Researcher: The target is a sigma-70-like protein from Paracoccus, possibly just one domain of it. The site lies where a helix meets strands and loops, and the binder is a nanobody.

Target sequence: MTEQAPLHKFQITVETATGCVTHVVRAATKQAAMERALRPYPGALVVRVDHLSEVADAPKIVRLRPADRARREMIGILRGRGYSLADIAEALNISVERALTLLEAA

Starting nanobody: QVQLQESGGGLVQAGGSLRLSCAASGNTSGINNNGWYRQAPGKEREFVAGIYGGGTSYADSVKGRFTISRDNAKNTVYLQMNSLKPEDTAVYYCAAFDLDSLELYWGQGTQVTVSS

Predicted starting complex, target first:
């Protein structure tokens, strides 16, 4: 059984042009966390990274219609258990494109 | 371990230019986020400029006058300082964040003195 890589909570402090900003970021790796923390602040300098916790693969909270919310939750759970998006789409009787759209909704 | 070495500081007249260099050596594979700070006598150290990938940022006091850049092949970061003012007088420090060690590394500093 293939395990999904766990998410981690990182506290990341960046120096921006207008001062330091501290973010809590969820990511699978330190690199991904750093990139997410820096995205709003092009060229900022990371000055501190603290690993806070390992967290379960938690689905994003999205504001969807009730039926689409249920599908989005199921897609997230099945992705976390290692199923391919194609298999998930077939199981849910939707297109792969639709499954991607629901997964990417934020 | 990463070692940072600044160079290019000195004495310059107001309105002049200097180019600072920060050469990195050691295990630099985790270094892609760099910055410059400065500290004037009796003042707190302040952020000057930063670079990550193709993105850059600058303190308001230096925007339009200073340019940060990086030469990845040489593991060297530069600060081009133009239109220098007496208030730019400070010790300039380069900094690098190493993703592998999660450590922020500092150079020894280089003095920039701008006379009016």
């Amino acid at each position: 059984m293939t395990e999904q890589a766990p998410l981690h909570k990182f506290q990341i402090t960046v120096e921006t042009a207008t001062g330091c900003v501290t973010h809590v970021v969820r990511a699978a790796t330190k690199q991904a966390a750093m990139e997410r923390a820096l995205r709003p602040y092009p060229g900022a300098l990371v000055v501190r990274v603290d690993h806070l916790s390992e967290v379960a693969d938690a689905p994003k909270i999205v504001r969807l219609r009730p039926a689409d919310r249920a599908r989005r939750e199921m897609i997230g759970i099945l992705r976390g258990r290692g199923y391919s998006l194609a298999d998930i789409a077939e199981a849910l009787n939707i297109s792969v494109e639709r499954a991607l759209t629901l997964l990417e909704a934020a | 371990q990463v070692q940072l070495q600044e160079s290019g500081g000195g004495l310059v007249q107001a309105g002049g230019s200097l180019r600072l260099s920060c050469a990195a050596s050691g295990n630099t594979s985790g270094i892609n986020n760099n910055g410059w700070y400065r500290q004037a006598p009796g003042k707190e150290r302040e952020f000057v400029a930063g670079i990550y990938g193709g993105g850059t940022s600058y303190a308001d006091s230096v925007k339009g006058r200073f340019t940060i850049s990086r030469d990845n092949a040489k593991n060297t970061v530069y600060l081009q300082m133009n239109s220098l003012k007496p208030e730019d007088t400070a010790v300039y420090y380069c900094a690098a964040f190493d993703l592998d060690s999660l450590e922020l590394y500092w150079g020894q500093g280089t003095q920039v003195t701008v006379s009016s």

Modeller: All structures and binding effects here are computed, with none measured in a laboratory. Numbering is sequential along each chain, rather than by an antibody scheme.

Initially, binder N33 hydrogen-bonds to the backbone of target A44 and V46, and binder I51 and S57 to that of target G43. The binder's framework residues Y37 and F47 meet target E15, while its CDR3 covers nonpolar side chains on the target's helix and strand. Each step modifies the incumbent, the best design so far.

Researcher: What does N32D+N34D do?

Modeller: It underperforms badly in silico. These CDR1 asparagines only graze target M34 and L45, respectively. With two added negative charges, no reliable pose emerges, and the old contacts say little about why.

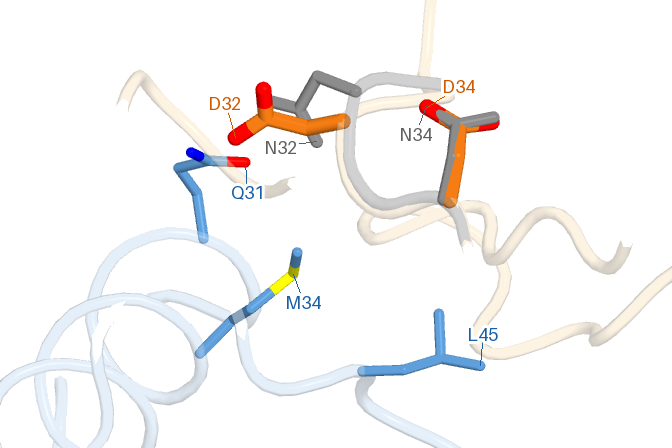
N32D+N34D overlaid on the earlier pose near target Q31, M34 and L45, with old side chains gray, new ones orange and target residues blue. Here and below, any dashes link polar atoms that lie close in one sampled model; the discussion ignores those that don't recur across predictions.

Researcher: And G35L+Y52R+F97S?

Modeller: That is predicted to diminish binding sharply, leaving placement uncertain. Binder Y52 rests on target M34 and L38, and binder F97 on target V46, V47 and V49. Losing both rings plausibly strips nonpolar cover, though added bulk near target L45 could also matter.

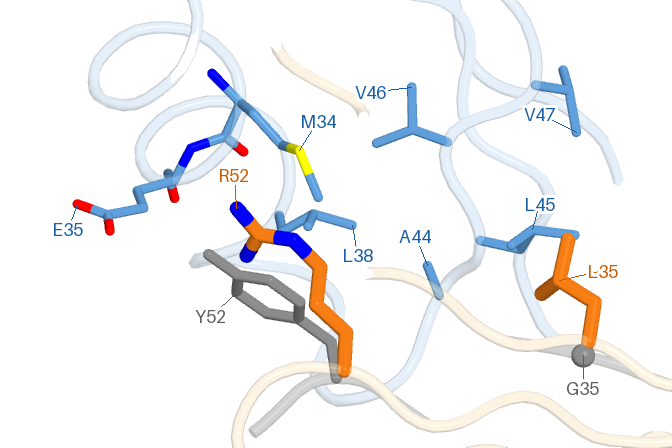
Y52R and G35L overlaid on the earlier pose near target M34, L38 and L45.

Researcher: What about Y52I+G55Y in CDR2?

Modeller: It underperforms heavily in silico, with no dependable pose. Isoleucine may not reach the helix as tyrosine does, or the new ring may crowd target P42 and G43, which the glycine only brushes.

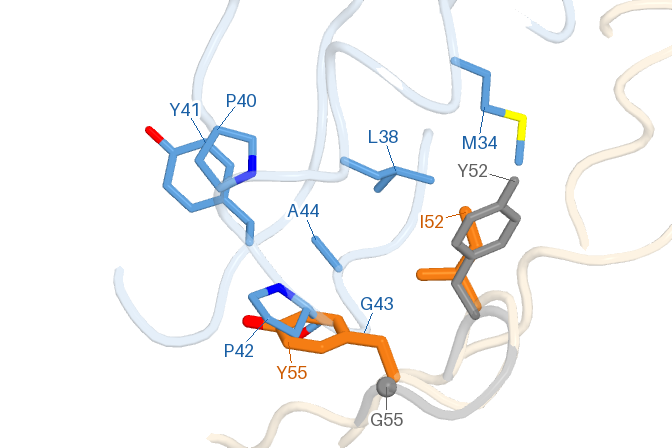
Y52I+G55Y overlaid on the earlier pose near target M34, L38, P42 and G43.

Researcher: N32D alone?

Modeller: Predicted binding diminishes steeply, and the pose is again unresolved. This replacement could account for the earlier pair's result by itself. Its faint contact with target M34 offers no clear explanation.

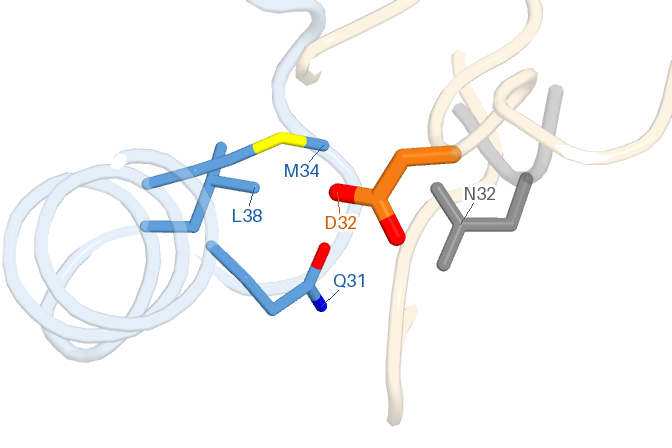
N32D overlaid on the earlier pose near target Q31, M34 and L38.

Researcher: How does N34M+S57F+L99S fare?

Modeller: It underperforms in silico and cannot be placed confidently. Phenylalanine lacks the hydroxyl that bonds to target G43, and serine is a small, polar substitute for a leucine lying against target K30, Q31 and M34. No replacement can be singled out.

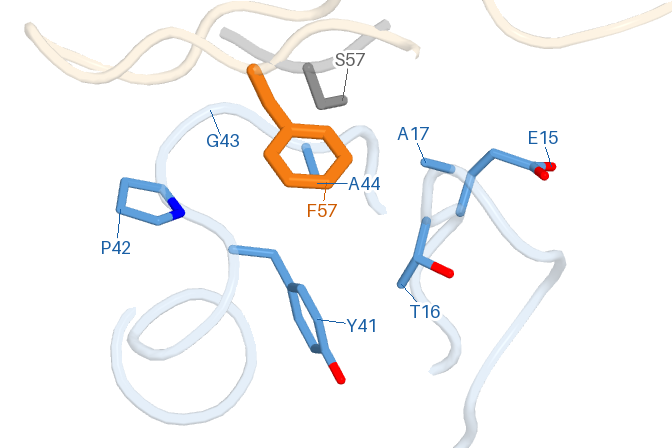
S57F near target P42, G43 and A44.

Researcher: And A95E+L104P in CDR3?

Modeller: It is predicted to diminish binding greatly, without a trustworthy pose. Glutamate brings charge near the greasy target L45, while proline restricts the backbone and removes a leucine touching target L45 and V47. Either could hurt.

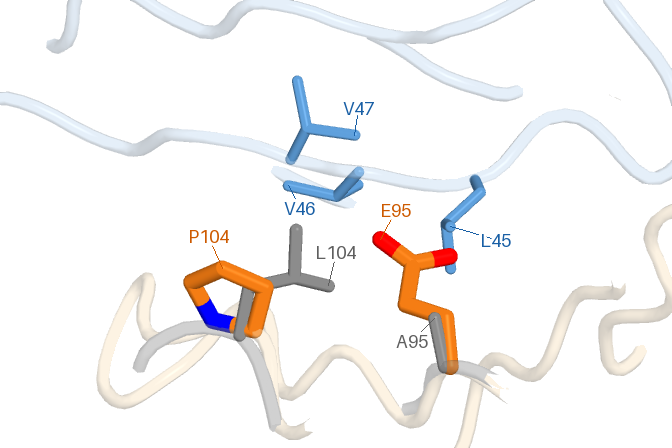
A95E+L104P overlaid on the earlier pose near target L45, V46 and V47.

Researcher: What about N34D+Y58F?

Modeller: It outperforms the start in silico and becomes the incumbent. Before and after, binder position 34 only skims target L45, and binder position 58 target A17. The contacts neither explain the gain nor divide the credit.

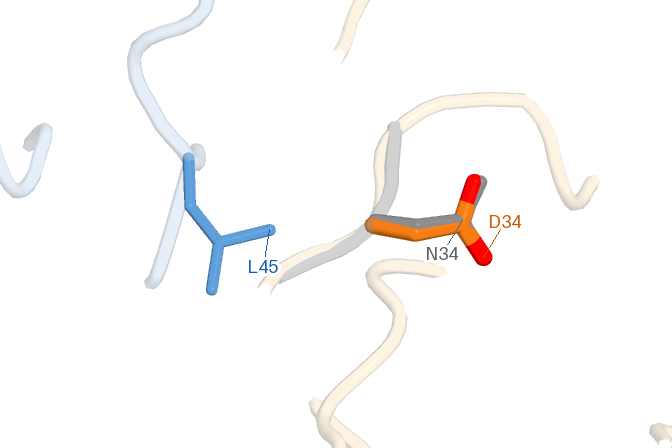
N34D beside target L45.

Researcher: S57D in CDR2?

Modeller: Predicted binding diminishes drastically, with no settled pose. The serine hydroxyl can donate a hydrogen bond to the backbone of target G43. Charged aspartate cannot, and is costly to bury, which probably explains the loss.

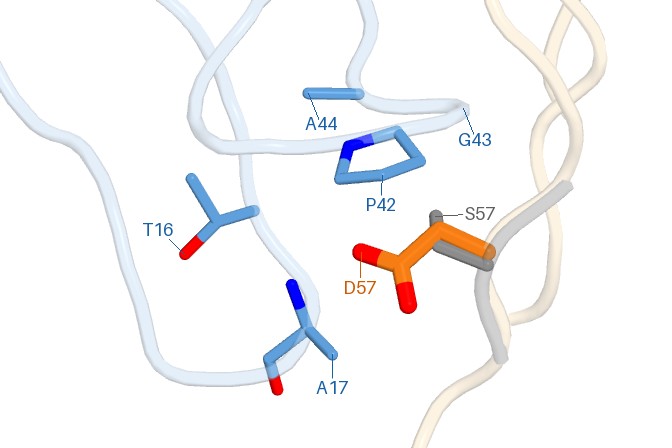
S57D overlaid on the earlier pose near target P42, G43 and A44.

Researcher: And G53R, in the same loop?

Modeller: It is predicted to boost binding and is kept. Glycine makes no lasting contact, whereas the long, positive arginine forms a salt bridge with target E35. That apparently outweighs a lost hydrogen bond between binder Y52 and target Q31.

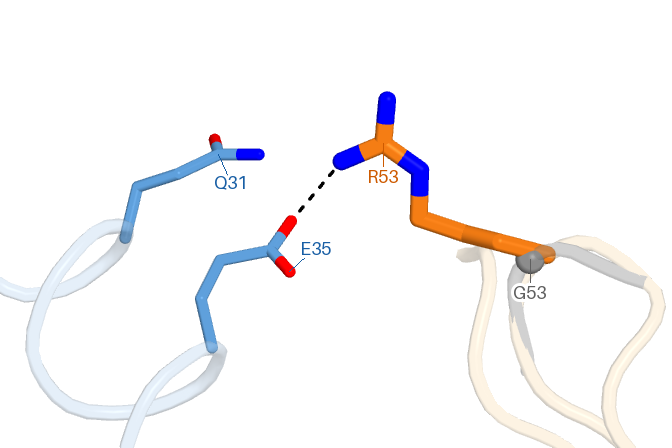
G53R near target Q31 and E35.

Researcher: What does G54T+G55S+L99F do?

Modeller: It outperforms the incumbent in silico, so all three carry forward. Binder T54 stays off the target, while binder S55 settles against target P42. Binder F99 gives up leucine's contacts with target K30 and Q31, including a backbone hydrogen bond, but retains target M34.

That methionine gains binder F97 and L102 as neighbours and loses binder N33 and Y52, while binder L104 leaves target L45. A nonpolar cluster around the flexible methionine may help, though no replacement is isolated.

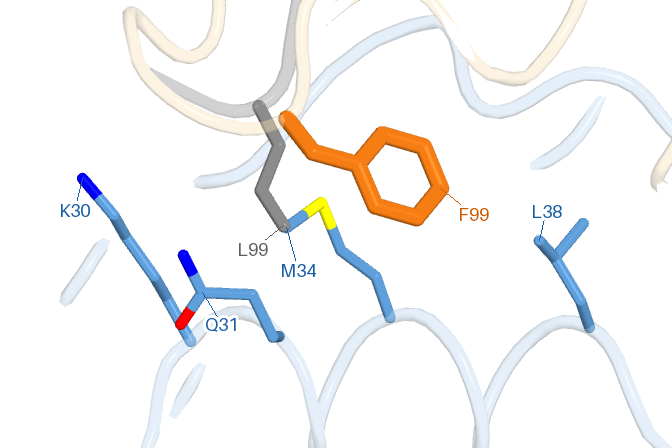
L99F near target K30, Q31, M34 and L38.

Researcher: Then D34M+F99L?

Modeller: It underperforms by a wide margin in silico. Binder M34 still only grazes target L45. Leucine regains target K30 and Q31, but binder positions 97, 99 and 102 all lose target M34, and binder S57 loses its hydrogen bond. Binder Y52 returning to target M34 and binder F97 reaching target R48 seem not to compensate. This fits the cluster idea, but both replacements may contribute.

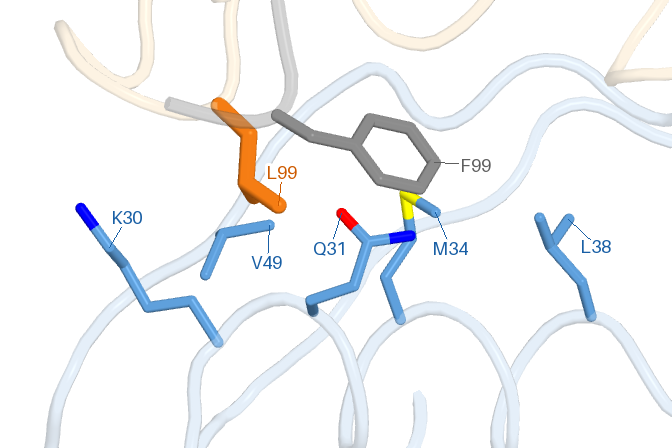
F99L near target K30, Q31 and M34.

Researcher: L102F in CDR3?

Modeller: Predicted binding is essentially unchanged, so leucine stays. The ring keeps target K30 and M34 and trades target V49 for Q31, while binder D100 loses its backbone hydrogen bond to target K30. Either nonpolar side chain seems acceptable.

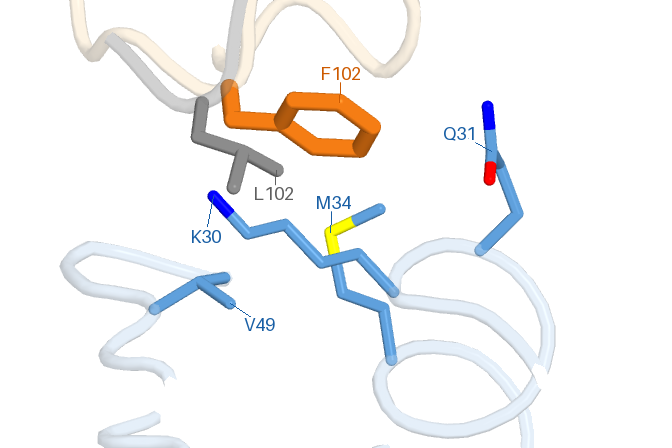
L102F near target K30, Q31, M34 and V49.

Researcher: What about G50F in CDR2?

Modeller: It is predicted to diminish binding severely. Glycine just brushes target G43, whereas the ring presses on target E15, A44 and L45, and the pose shifts. Binder F47 loses target E15 and T16, and binder I51 its backbone bond to target G43. The added bulk seems to wedge the surfaces apart.

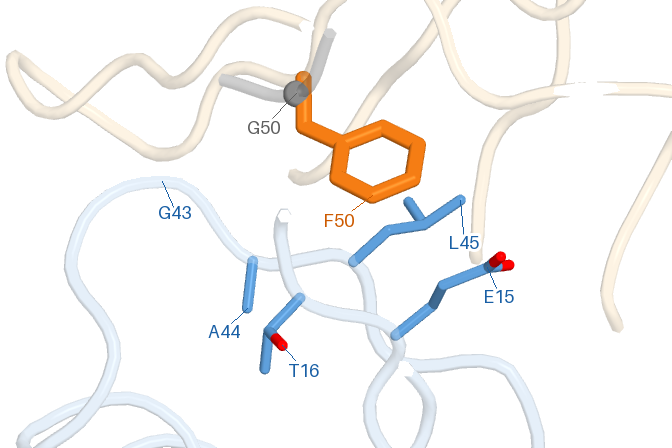
G50F near target E15, G43, A44 and L45.

Researcher: And N33R+F97Y?

Modeller: In silico it underperforms markedly, with no credible pose. Long arginine probably cannot reproduce the compact asparagine's bonds to the backbone of target A44 and V46. Tyrosine also adds a hydroxyl among target M34 and the valines, so the cause is ambiguous.

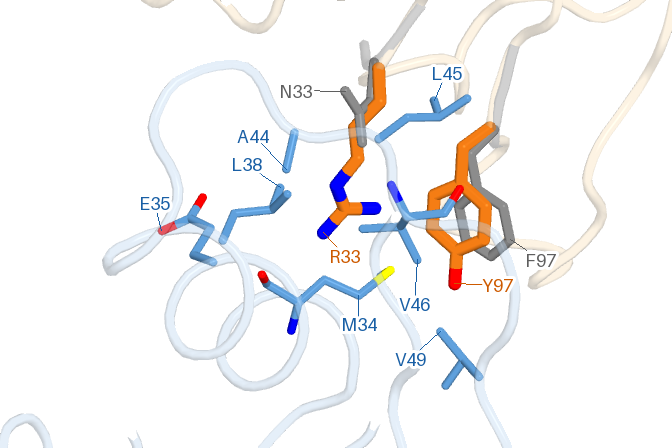
N33R+F97Y overlaid on the earlier pose near target M34, A44, V46 and V49.

Researcher: How about I51T+S57F+L104M?

Modeller: Predicted binding diminishes greatly, and placement is unreliable. Binder I51 bonds to target G43 through its backbone, which threonine could preserve, and methionine remains nonpolar near target V47. Losing the serine hydroxyl is a likely contributor, though it is not isolated here.

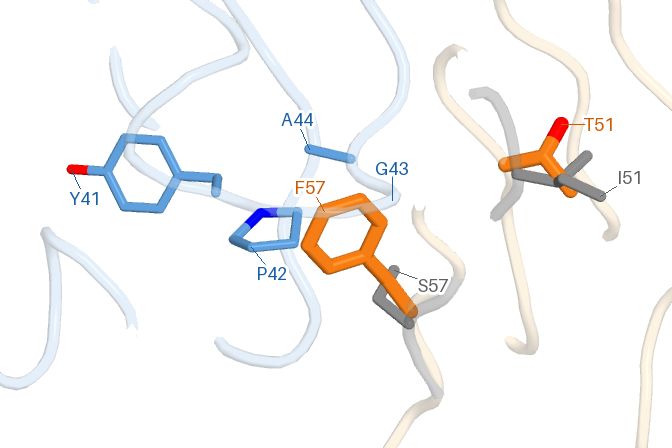
S57F and I51T overlaid on the earlier pose near target P42, G43 and A44.

Researcher: And S55Y+L104M?

Modeller: It comes out level in silico, so the incumbent stands. Tyrosine keeps target P42, methionine adds target L45 to V47, and binder F99 reaches target V46, but binder R53 loses its salt bridge. These changes may cancel. Both replacements are tolerated here, pointing suspicion toward their partners in earlier steps.

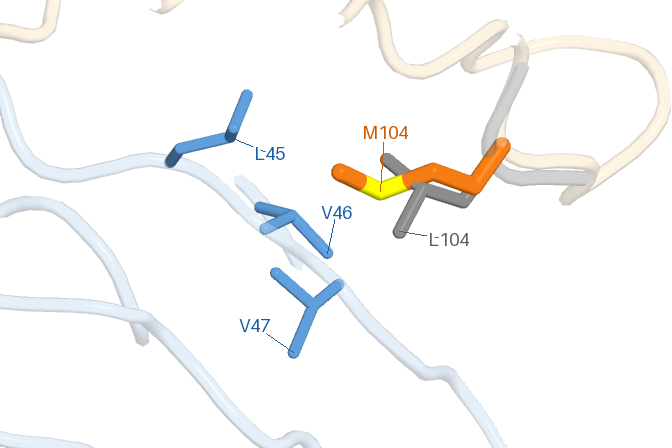
L104M near target L45, V46 and V47.

Researcher: What does F97L in CDR3 do?

Modeller: It underperforms in silico. Phenylalanine spans target M34, V46, V47 and V49, but leucine retains only target V46. Being nonpolar is apparently insufficient without the ring's breadth.

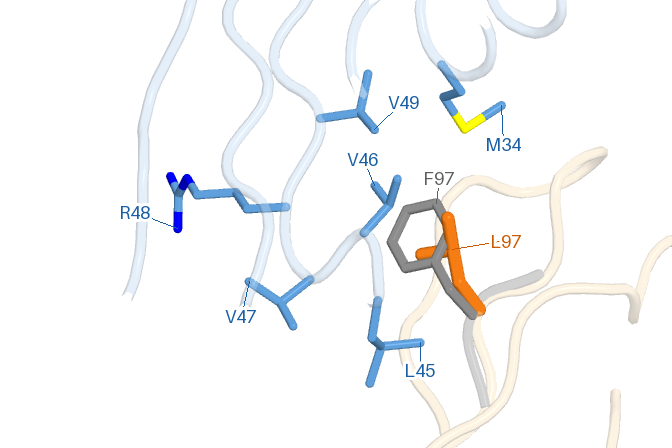
F97L near target M34, V46, V47 and V49.

Researcher: Which design is best overall?

Modeller: The one carrying N34D+G53R+G54T+G55S+Y58F+L99F. It far outperforms the start in silico, with a confidently predicted interface.

Its sequence: QVQLQESGGGLVQAGGSLRLSCAASGNTSGINNDGWYRQAPGKEREFVAGIYRTSTSFADSVKGRFTISRDNAKNTVYLQMNSLKPEDTAVYYCAAFDFDSLELYWGQGTQVTVSS

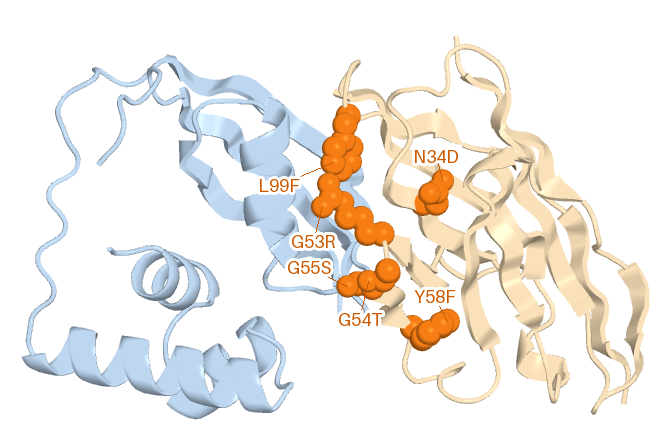
The final complex, with the target pale blue, the binder pale orange and side chains differing from the start as orange spheres.

Researcher: So what does this target want from a binder?

Modeller: The predictions favor nonpolar cover over target M34 and the strand valines: phenylalanine at binder 97, probably also at 99, leucine or phenylalanine at 102, and leucine or methionine at 104. They favor arginine at binder 53, opposite target E35.

The target's exposed backbone appears to suit compact polar partners, binder N33 and S57, alongside the backbone of binder I51. The best design also keeps binder Y37 and F47 against target E15, and binder Y52 against target L38, though none is tested alone. The predictions argue against aspartate at binder 32 or 57, a bulky ring at 50, and shrinking the ring at 97.